Engineer: One arginine in a helix of this target seems to hold the binding site together. The target is an Asp23/Gls24 family envelope stress response protein from Rubrobacteraceae, and the binder is an antibody Fv.

Target sequence: MAGELLQLARAASRAALAVEGVAALGTGRFAEAATYEGGEKVTGVVVKDGEVEVHVILSYPLPKPVPQIAGEVAERVSSDTGGRRATVVVEDLEVER

Starting design, heavy and light variable domains: VH: EVQLVQSGAEVKKPGESLRISCKGSGYSTIYRFMEWVRQMPGKGLEWMGDIIPIVDDTNYSPSFQGHVTISADKSISTAYLQWSSLKASDTAMYYCARANHQAPTAMGYWGQGTLVTVSS VL: DIVMTQTPLSLPVTPGEPASISCKSSQSLLRGSGGNNYLTWYLQKPGQSPQLLIYWASKRASGVPDRFSGSGSGTDFTLKISRVEAEDVGVYYCQNSTGYSRTFGQGTKLEIK

Computed backbone of the complex, before any changes:
């Protein structure tokens, strides 16, 4: 799948970062949340068979309840990754500085 | 505070290459959409395309795809707009903009503009 | 691409009077199950870079006076200024801000008559 893995990871990342309330991508608890291909890395996205896992850091104060933010992320990620099941992991909150 | 500082004005001839830059400051710049906007003399704003530096993913307006290259260097929080061969019709003001923290697709921060003049 | 159409293109206003600008999109700007409208308004004052006024159709950016308000949903949006002041002159732009194509409207030039 030359390049398709990174294309999916980039699409998922862009989709997540476009959602109200998402401040950044998370790295996972042990920096394990990433997609690698051909010496390139997309942090915050794990692409698996038939699904995509996205790790996000939300903005504080929250503009809407966490389930609504996560739902919109999942919907956008799924739509932009060919209908794959999207799992959203909320890692932390972050204030803008 | 987030600030976007663009490279200085350019006077070029048709056929020359050019890269202009937009350096962002502030904590989360690499996680935000940064976009380039053209304003031809006396005309409105035209979206050219965007990039999210940490993802290294670019998206182009159909009118500009294949005509410019958008890139970023996330280590210095800088986005670039590049032409391999300028045309007189590229004469315009070019703005970079960055999305807000809480409104990730709305451009809350704008550079001062880079005037590019292309004439024979 | 989503086409954004503003009316009017020129808007002369007497100081202290209200102003209203329409923006229509060729496709709905509603996204997500929570129903956010990804429509953004900017002002470009003479000789300046654009500045953010309103995002998500109705939320004022920090520092924007409350005489500015945005409304609308789906494909039809309105920017209103309840009492125009001299400092409000410039060109107002709406923008599709759904995240994949960020087309601008043509602009509405607001002038004091």
């Amino acid at each position: 799948m030359a390049g398709e893995l990174l294309q999916l990871a980039r699409a998922a990342s862009r989709a997540a970062l476009a959602v109200e309330g998402v401040a950044a991508l998370g790295t996972g608890r042990f920096a394990e949340a990433a997609t690698y291909e051909g010496g390139e890395k997309v942090t915050g996205v794990v692409v698996k068979d038939g699904e995509v896992e996205v790790h996000v850091i939300l903005s504080y104060p929250l503009p809407k309840p966490v389930p609504q933010i996560a739902g919109e992320v999942a919907e956008r990620v799924s739509s932009d990754t060919g209908g794959r099941r999207a799992t959203v992991v909320v890692e932390d909150l972050e204030v803008e500085r | 505070e987030v600030q976007l500082v663009q490279s200085g004005a350019e006077v070029k001839k048709p056929g020359e290459s050019l890269r202009i830059s937009c350096k962002g400051s502030g904590y989360s710049t690499i996680y935000r959409f940064m976009e380039w906007v053209r304003q031809m003399p006396g005309k409105g704003l035209e979206w050219m395309g965007d990039i999210i530096p940490i993802v290294d993913d670019t998206n182009y307006s159909p009118s500009f795809q294949g005509h410019v290259t958008i890139s970023a260097d996330k280590s210095i929080s800088t986005a670039y707009l590049q032409w391999s061969s300028l045309k007189a019709s590229d004469t315009a003001m070019y703005y970079c903009a960055r999305a807000n923290h809480q409104a990730p697709t709305a451009m809350g921060y704008w550079g001062q503009g880079t005037l590019v003049t292309v004439s024979s | 691409d989503i086409v954004m159409t503003q009316t009017p293109l020129s808007l002369p206003v007497t100081p202290g009077e209200p102003a209203s600008i329409s923006c229509k999109s060729s496709q709905s700007l509603l996204r997500g199950s929570g129903g956010n409208n990804y429509l953004t308004w900017y002002l470009q004052k003479p000789g300046q870079s654009p500045q953010l006024l309103i995002y998500w159709a109705s939320k004022r950016a920090s520092g924007v006076p409350d005489r500015f308000s945005g409304s609308g949903s789906g494909t039809d949006f309105t920017l209103k200024i309840s009492r125009v002041e001299a400092e409000d002159v410039g060109v107002y732009y709406c923008q599709n801000s759904t995240g994949y194509s960020r087309t601008f409207g043509q602009g509405t030039k607001l002038e004091i008559k």

Engineer: That arginine is target Arg14. What surrounds it at the start?

Analyst: Two acids, H:Asp50 and H:Asp57, form salt bridges with target Arg14, while H:Phe33 and H:Ile52 pack against it. Nearby, H:Tyr31 and H:Pro104 cover small and greasy residues from target Leu17 to Leu25. The light chain faces an acidic helix containing target Glu72 and Glu75. Numbering runs sequentially along each chain. All the structures and outcomes here are computed by a prediction model; no experiment confirms any of them.

Engineer: Take the variant H:p.Phe33Pro + H:p.Ile52Pro + L:p.Arg31Lys + L:p.Thr98Glu, spread over CDRs H1, H2, L1 and L3. What happens?

Analyst: It is predicted to impair binding, so the starting design remains the current lead. H:Phe33 packs on target Arg14 and Ala18, but Pro33 touches nothing steadily. H:Ile52 packs on target Arg14 and Leu17; Pro52 only grazes Arg14. L:Lys31 keeps a faint contact with target Arg76, and L:Glu98 gains a salt bridge to it, though near the like-charged Asp80. The prolines probably fill the greasy surface less well, but four mutations together leave the cause open.

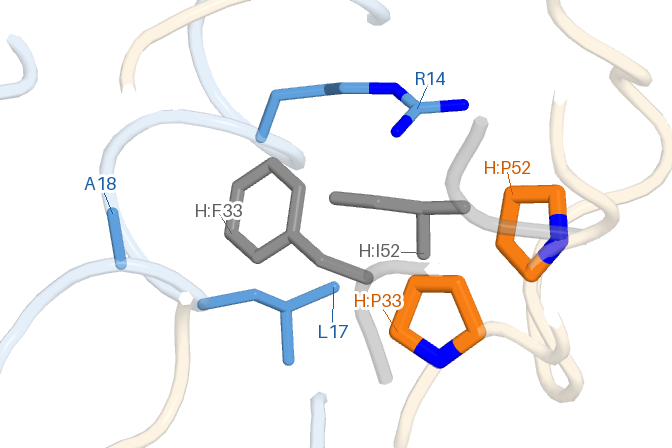
Close-up of H:p.Phe33Pro and H:p.Ile52Pro with target Arg14, Leu17 and Ala18; the old side chains are gray, the new ones orange and the target blue. Only one of the repeated predictions is pictured each time, with dashes for its possible hydrogen bonds; the text counts only contacts that most of the models share.

Engineer: Next, H:p.Ser28Gly + H:p.Asp50Trp + L:p.Gly32Leu + L:p.Tyr100Arg, in H1, H2, L1 and L3?

Analyst: The calculation strongly disfavors it, and the current lead stands. The model cannot place this variant reliably, so only the old contacts can be read. H:Asp50 has its salt bridge with target Arg14, and L:Tyr100 packs on and hydrogen-bonds to target Asp80. H:Ser28 and L:Gly32 make only marginal contacts. Replacing an acid with bulky, uncharged tryptophan may suit the arginine poorly, but no single mutation can be blamed.

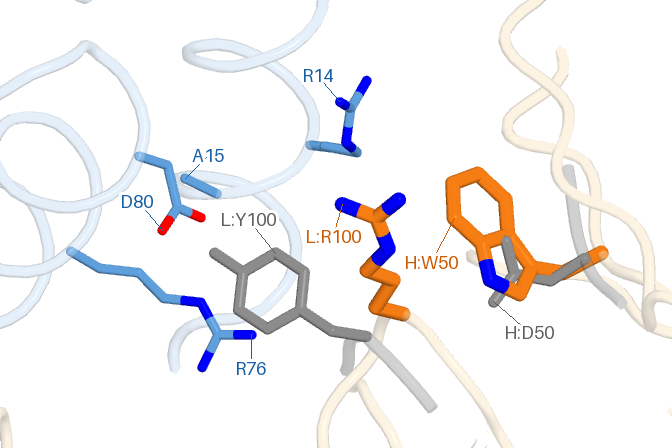
Close-up of H:p.Asp50Trp and L:p.Tyr100Arg with target Arg14, Ala15, Arg76 and Asp80.

Engineer: What about a single mutation in H1, H:p.Arg32Tyr?

Analyst: The predicted effect is negative, and the current lead is unchanged. H:Arg32 packs on target Ala23 and its side chain hydrogen-bonds to that residue's backbone. Tyr32 merely comes near target Ala23 and Glu96. Losing the hydrogen bond is the likely cost, and here only one mutation is in play.

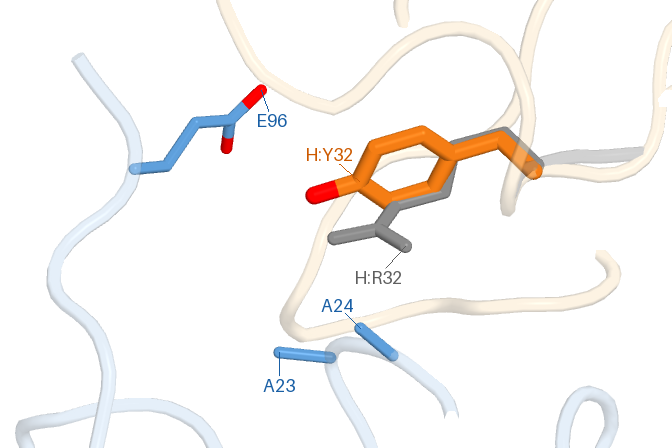
Close-up of H:p.Arg32Tyr with target Ala23, Ala24 and Glu96.

Engineer: And H:p.Asp50Pro + H:p.Pro104Arg, pairing H2 with H3?

Analyst: It is predicted to destabilize the complex severely, so nothing is carried forward. Again the docking is too uncertain to yield new contacts. What is at stake is the H:Asp50 salt bridge with target Arg14 and the packing of H:Pro104 on target Leu17, Ala18, Val19 and Glu20. A charged arginine probably sits badly against the greasy part of that patch, though the two effects cannot be separated.

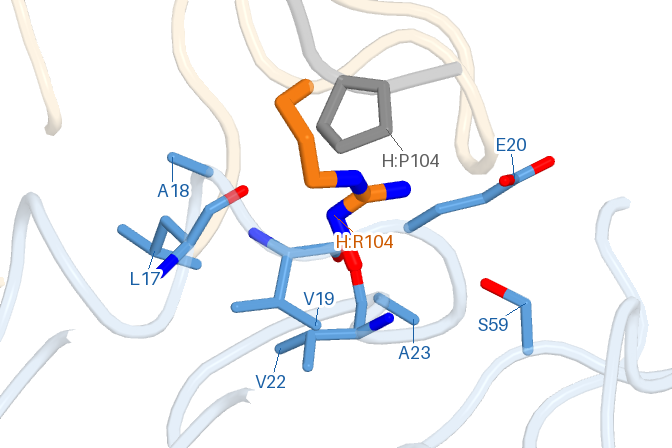
Close-up of H:p.Pro104Arg with target Leu17, Ala18, Val19, Glu20, Val22, Ala23 and Ser59.

Engineer: Consider L:p.Gly34Phe + L:p.Tyr38Gly, both in L1.

Analyst: This pair is predicted to improve binding and becomes the current lead. L:Gly34 has no steady contact, whereas Phe34 packs on target Gln68, Gly71, Glu72 and Glu75. L:Tyr38 gives up its hydrogen bond to target Glu72, and Gly38 touches nothing. L:Arg31 now packs on target Arg76, despite the like charge, and forms a salt bridge with Asp80. The new aromatic surface plausibly outweighs the lost hydrogen bond, but the pair is not tested separately.

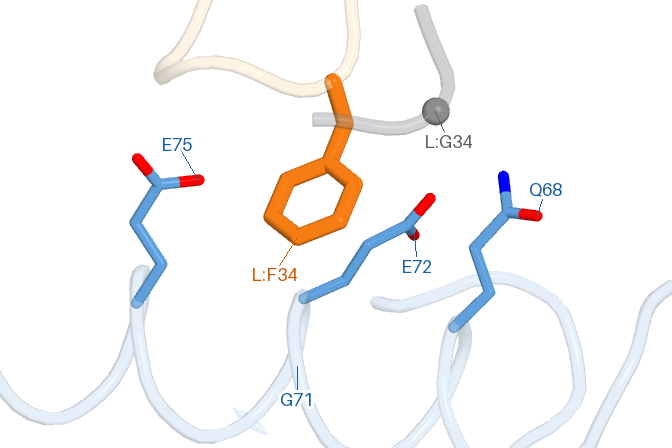
Close-up of L:p.Gly34Phe with target Gln68, Gly71, Glu72 and Glu75.

Engineer: On that lead, how does H:p.Ile52Trp + H:p.Asn59Ser + L:p.Arg31Lys + L:p.Gly99Thr fare, in H2, L1 and L3?

Analyst: Very poorly: the predicted effect is strongly negative, and the lead holds. No dependable arrangement emerges. In the lead, H:Ile52 packs on target Arg14 and Leu17, and L:Arg31 bridges to target Asp80. H:Asn59 and L:Gly99 only skim target Arg14. Tryptophan may be too large for the space isoleucine occupies, but the combination hides which mutation matters.

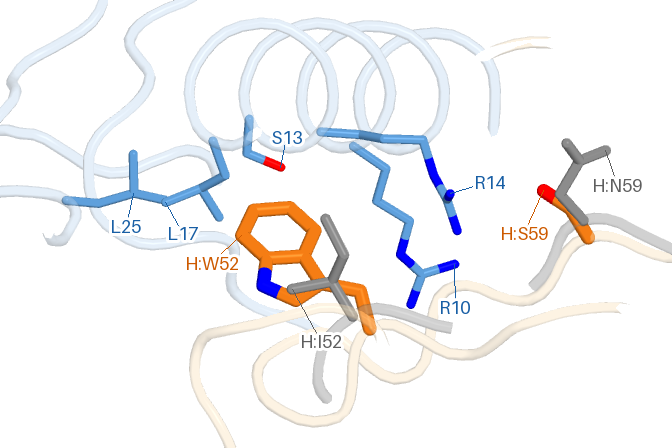
Close-up of H:p.Ile52Trp and H:p.Asn59Ser, with the variant laid onto the earlier design's pose, beside target Arg10, Ser13, Arg14, Leu17 and Leu25.

Engineer: Then H:p.Tyr31Val + H:p.Phe33Tyr + H:p.Ile52Val + L:p.Phe34Tyr, in H1, H2 and L1?

Analyst: The calculation disfavors it by a wide margin, leaving the lead in place. The predicted complex is too unsure to show what the new side chains do. All four replaced residues make packing contacts: H:Tyr31 on target Leu17, Ala24 and Leu25, H:Phe33 on Arg14 and Ala18, H:Ile52 on Arg14 and Leu17, and L:Phe34 on Gln68, Gly71, Glu72 and Glu75. Valine is smaller than either residue it replaces, so some packing is probably lost, but the blame stays shared.

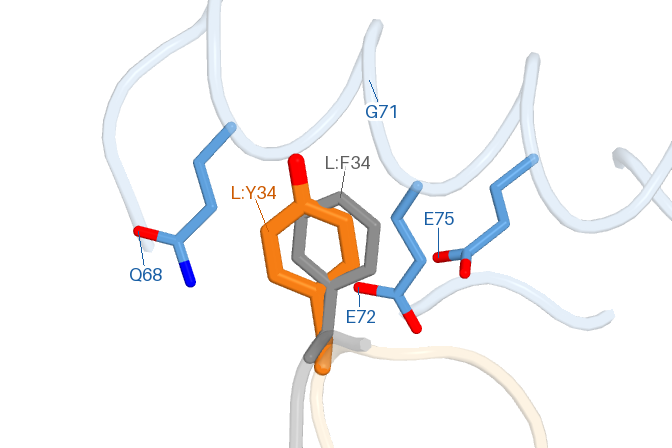
Close-up of L:p.Phe34Tyr with target Gln68, Gly71, Glu72 and Glu75.

Engineer: What does H:p.Val55Gln + H:p.Pro104Tyr do, in H2 and H3?

Analyst: It is predicted to impair binding, and the lead is kept. H:Val55 packs on target Arg10 and Ser13; Gln55 instead hydrogen-bonds to Ser13 and the backbone of Thr43 and packs on Val42. H:Tyr104 keeps target Val19 and Glu20 but loses Ala18. H:His101 and L:Asn36 even gain contacts, so the interface list does not explain the decline.

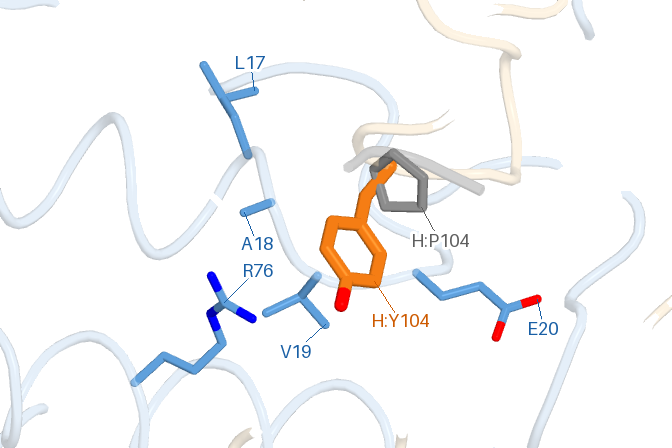
Close-up of H:p.Pro104Tyr with target Leu17, Ala18, Val19, Glu20 and Arg76.

Engineer: And H:p.Tyr27Asp + H:p.Val55Arg, in H1 and H2?

Analyst: A large predicted loss; the lead does not move. Once more the model finds no trustworthy docking. H:Tyr27 packs on target Arg97 in the lead, and H:Val55 on target Arg10 and Ser13. Arginine at 55 would bring positive charge close to target Arg10, a plausible source of repulsion, but the H:Tyr27 mutation could contribute as well.

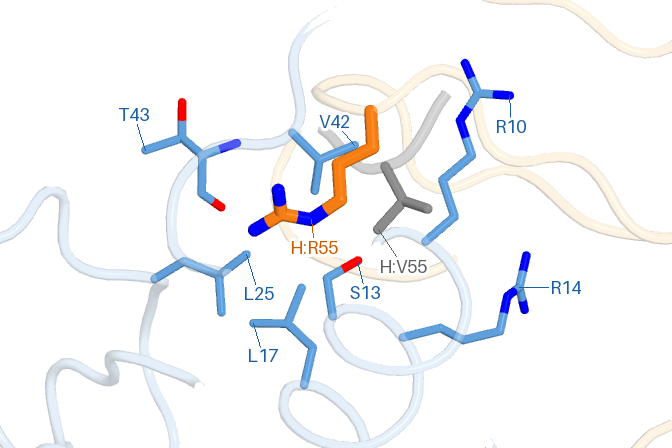
Close-up of H:p.Val55Arg, with the variant laid onto the earlier design's pose, beside target Arg10, Ser13, Arg14, Leu17, Leu25, Val42 and Thr43.

Engineer: How about H:p.Tyr27Glu + H:p.Tyr31Phe + H:p.Pro104Leu + L:p.Trp56Lys, in H1, H3 and L2?

Analyst: The calculation disfavors this one too, so the lead stays. H:Glu27 loses the packing on target Arg97, H:Phe31 keeps target Leu17 and Ala24 but not Leu25, and H:Leu104 only brushes Ala18 and Arg76. H:Thr105 also lets go of target Ala18. L:Lys56 still packs on target Glu20 and adds a salt bridge, though near like-charged Lys64. Reduced packing probably outweighs that bridge; the individual shares are unknown.

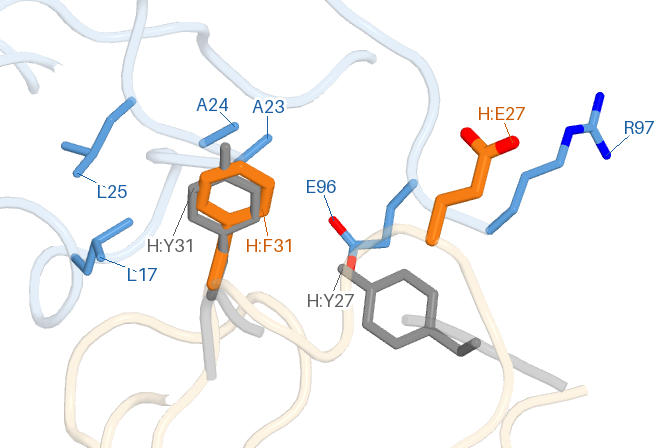
Close-up of H:p.Tyr27Glu and H:p.Tyr31Phe with target Leu17, Ala23, Ala24, Leu25, Glu96 and Arg97.

Engineer: Now H:p.Val55Asp alone, in H2?

Analyst: It is predicted to stabilize the complex and is the new current lead. Val55 packs on target Arg10 and Ser13, while Asp55 packs on Lys41, Val42 and Thr43 and hydrogen-bonds to both the side chain and backbone of Thr43. An acid near target Lys41 plausibly suits the local charge. Some contacts of H:Tyr31, H:Arg32 and H:Phe33 shift, and L:Lys59 gains a salt bridge with target Glu20.

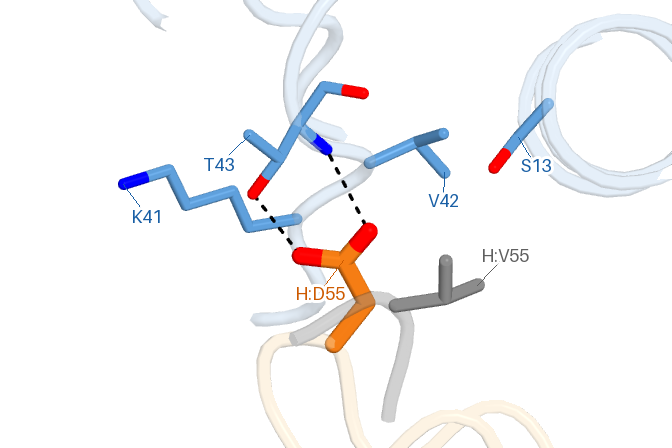
Close-up of H:p.Val55Asp, with the old binder laid onto the new pose, beside target Ser13, Lys41, Val42 and Thr43.

Engineer: On that design, what of H:p.Ser28Asn + H:p.Gln102Arg + L:p.Ser33Ala + L:p.Tyr100Phe, in H1, H3, L1 and L3?

Analyst: The predicted effect is positive, and all four mutations join the current lead. H:Asn28 hydrogen-bonds to target Glu94 and the backbone of Ala23, where Ser28 barely reaches Glu94. H:Tyr27 leaves target Arg97 for Ala23, Val95 and the backbone of Glu94. H:Arg102 loses a hydrogen bond to the backbone of Pro61. L:Ala33 keeps its backbone hydrogen bond to target Glu75 but loses the side-chain one, and L:Phe100 remains a marginal neighbor of Asp80. The new polar contacts in H1 may drive the gain, but the four are not separated.

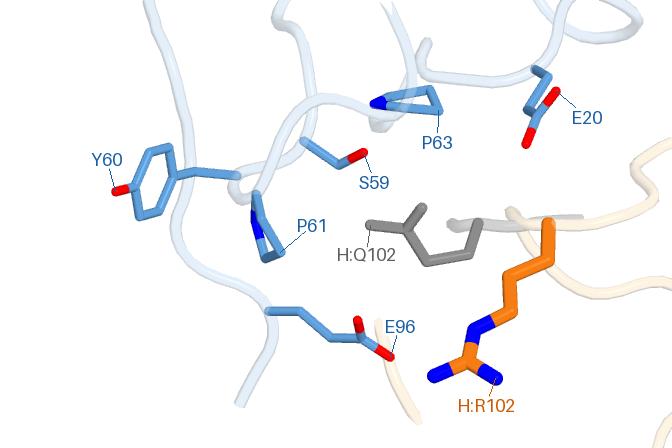
Close-up of H:p.Gln102Arg with target Glu20, Ser59, Tyr60, Pro61, Pro63 and Glu96.

Engineer: Does H:p.Tyr31Asp, in H1, change anything?

Analyst: Yes, it is predicted to destabilize the complex, so the lead remains. Tyr31 packs on target Leu17, Ala24 and Leu25; Asp31 retains only Ala24. A small charged side chain is probably a poor match for two leucines. H:Tyr27 also returns to target Arg97, giving up its newer contacts, while H:Asp57 gains a salt bridge with Arg10.

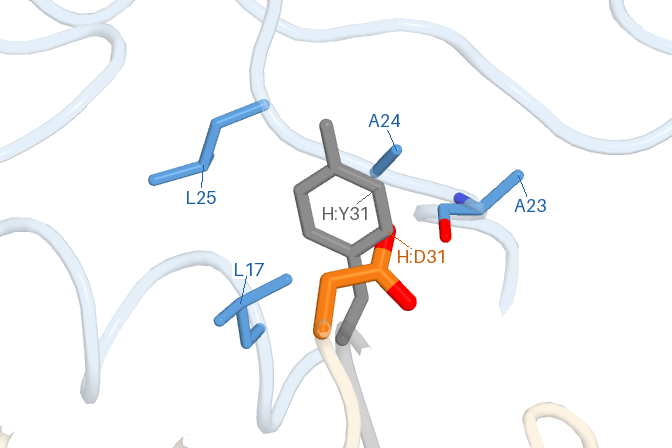
Close-up of H:p.Tyr31Asp with target Leu17, Ala23, Ala24 and Leu25.

Engineer: What about H:p.Asp50Tyr, in H2, at the central arginine?

Analyst: The calculation is essentially neutral, and the lead is retained. Tyr50 loses the salt bridge and just touches target Arg14. Other residues may compensate: H:Asp57 bridges to target Arg10, H:Thr58 makes a backbone hydrogen bond to Arg14, and H:Asn59 packs on Arg14. H:Tyr27 again loses its contacts with target Ala23, Glu94 and Val95.

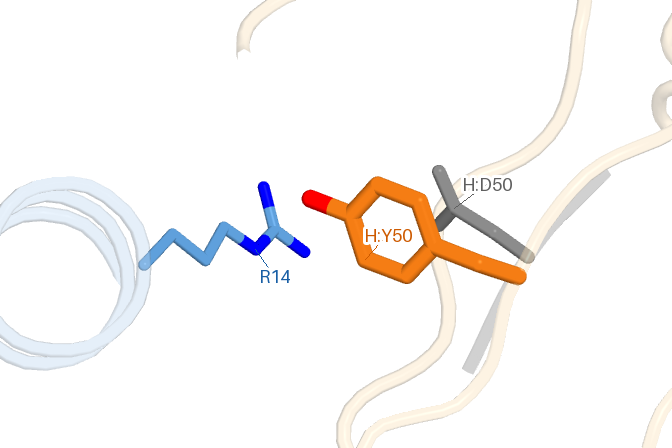
Close-up of H:p.Asp50Tyr with target Arg14.

Engineer: And H:p.Ile51Arg + H:p.Asp57Leu, also in H2?

Analyst: Binding is predicted to suffer badly, and the lead is unaltered. H:Asp57 packs on target Arg10 and Arg14, with a salt bridge and a backbone hydrogen bond to Arg14. Leu57 packs on target Ala2, Leu6, Arg10 and Val42 instead. H:Arg51, like Ile51, barely meets Arg14. Removing an acid and adding a base beside target arginines is probably unfavorable, though the pair is inseparable. New H:Asp56 contacts with target Glu40 and Lys41 do not rescue it.

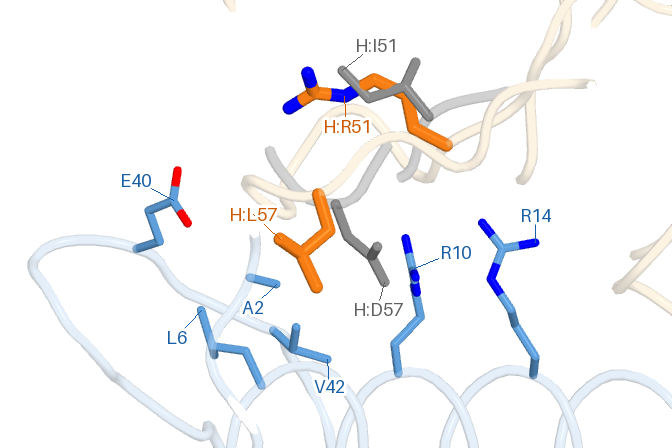
Close-up of H:p.Ile51Arg and H:p.Asp57Leu, with the old binder laid onto the new pose, beside target Ala2, Leu6, Arg10, Arg14, Glu40 and Val42.

Engineer: Consider H:p.His101Tyr, in H3.

Analyst: It is predicted to impair binding, leaving the lead as it is. His101 packs on and hydrogen-bonds to target Glu96. Tyr101 packs more widely, on target Ala23, Ser59 and Glu96, but loses that hydrogen bond, which is the probable cost. H:Tyr27 gives up its contacts as well, yet the same shift accompanies the neutral H:p.Asp50Tyr, so it is not a sufficient explanation.

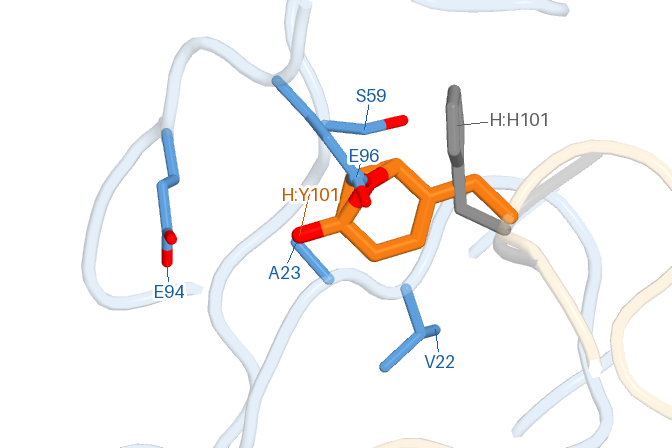
Close-up of H:p.His101Tyr with target Val22, Ala23, Ser59, Glu94 and Glu96.

Engineer: Which design ends up best overall?

Analyst: The one combining L:p.Gly34Phe + L:p.Tyr38Gly, H:p.Val55Asp, and H:p.Ser28Asn + H:p.Gln102Arg + L:p.Ser33Ala + L:p.Tyr100Phe. Its predicted improvement over the start is large, and its modelled interface is confident.

Final design, heavy and light variable domains: VH: EVQLVQSGAEVKKPGESLRISCKGSGYNTIYRFMEWVRQMPGKGLEWMGDIIPIDDDTNYSPSFQGHVTISADKSISTAYLQWSSLKASDTAMYYCARANHRAPTAMGYWGQGTLVTVSS VL: DIVMTQTPLSLPVTPGEPASISCKSSQSLLRGAFGNNGLTWYLQKPGQSPQLLIYWASKRASGVPDRFSGSGSGTDFTLKISRVEAEDVGVYYCQNSTGFSRTFGQGTKLEIK

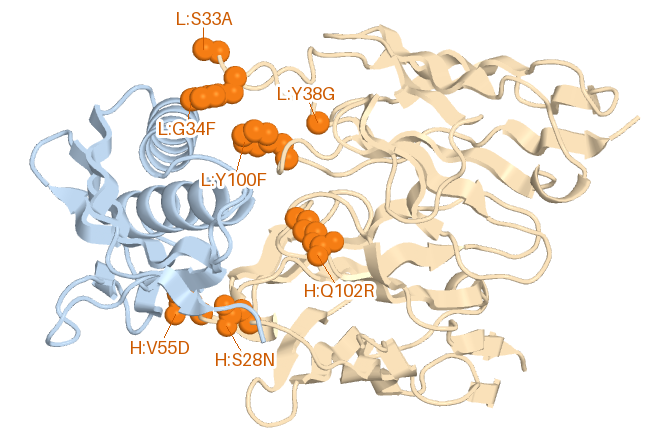
The whole final complex, with the target pale blue, the binder pale orange and the side chains that differ from the start shown as orange spheres.

Engineer: So what does this target want from a binder?

Analyst: The predictions favor acids around target Arg10, Arg14 and Lys41. H:Asp55 has the clearest support, since it helps alone. H:Asp57 looks valuable, but its only replacement comes with a second mutation. H:Asp50 is replaceable by tyrosine, so a salt bridge is not always essential. Added positive charge here is best avoided.

Along target Leu17 to Leu25, they favor aromatic or greasy packing: H:Tyr31, with aspartate clearly disfavored, and, less certainly, H:Phe33, H:Ile52 and H:Pro104, whose replacements all lose ground but always in combinations. H:Arg32 and H:His101 are best kept for their hydrogen bonds, as single mutations at each are unfavorable.

At the strand edge near target Glu94, H:Asn28 looks helpful, and beside target Glu72 and Glu75 so does L:Phe34, though each arrives with other mutations. The broad lesson is to match acid to base and greasy to greasy, and not to judge a mutation by its number of contacts alone.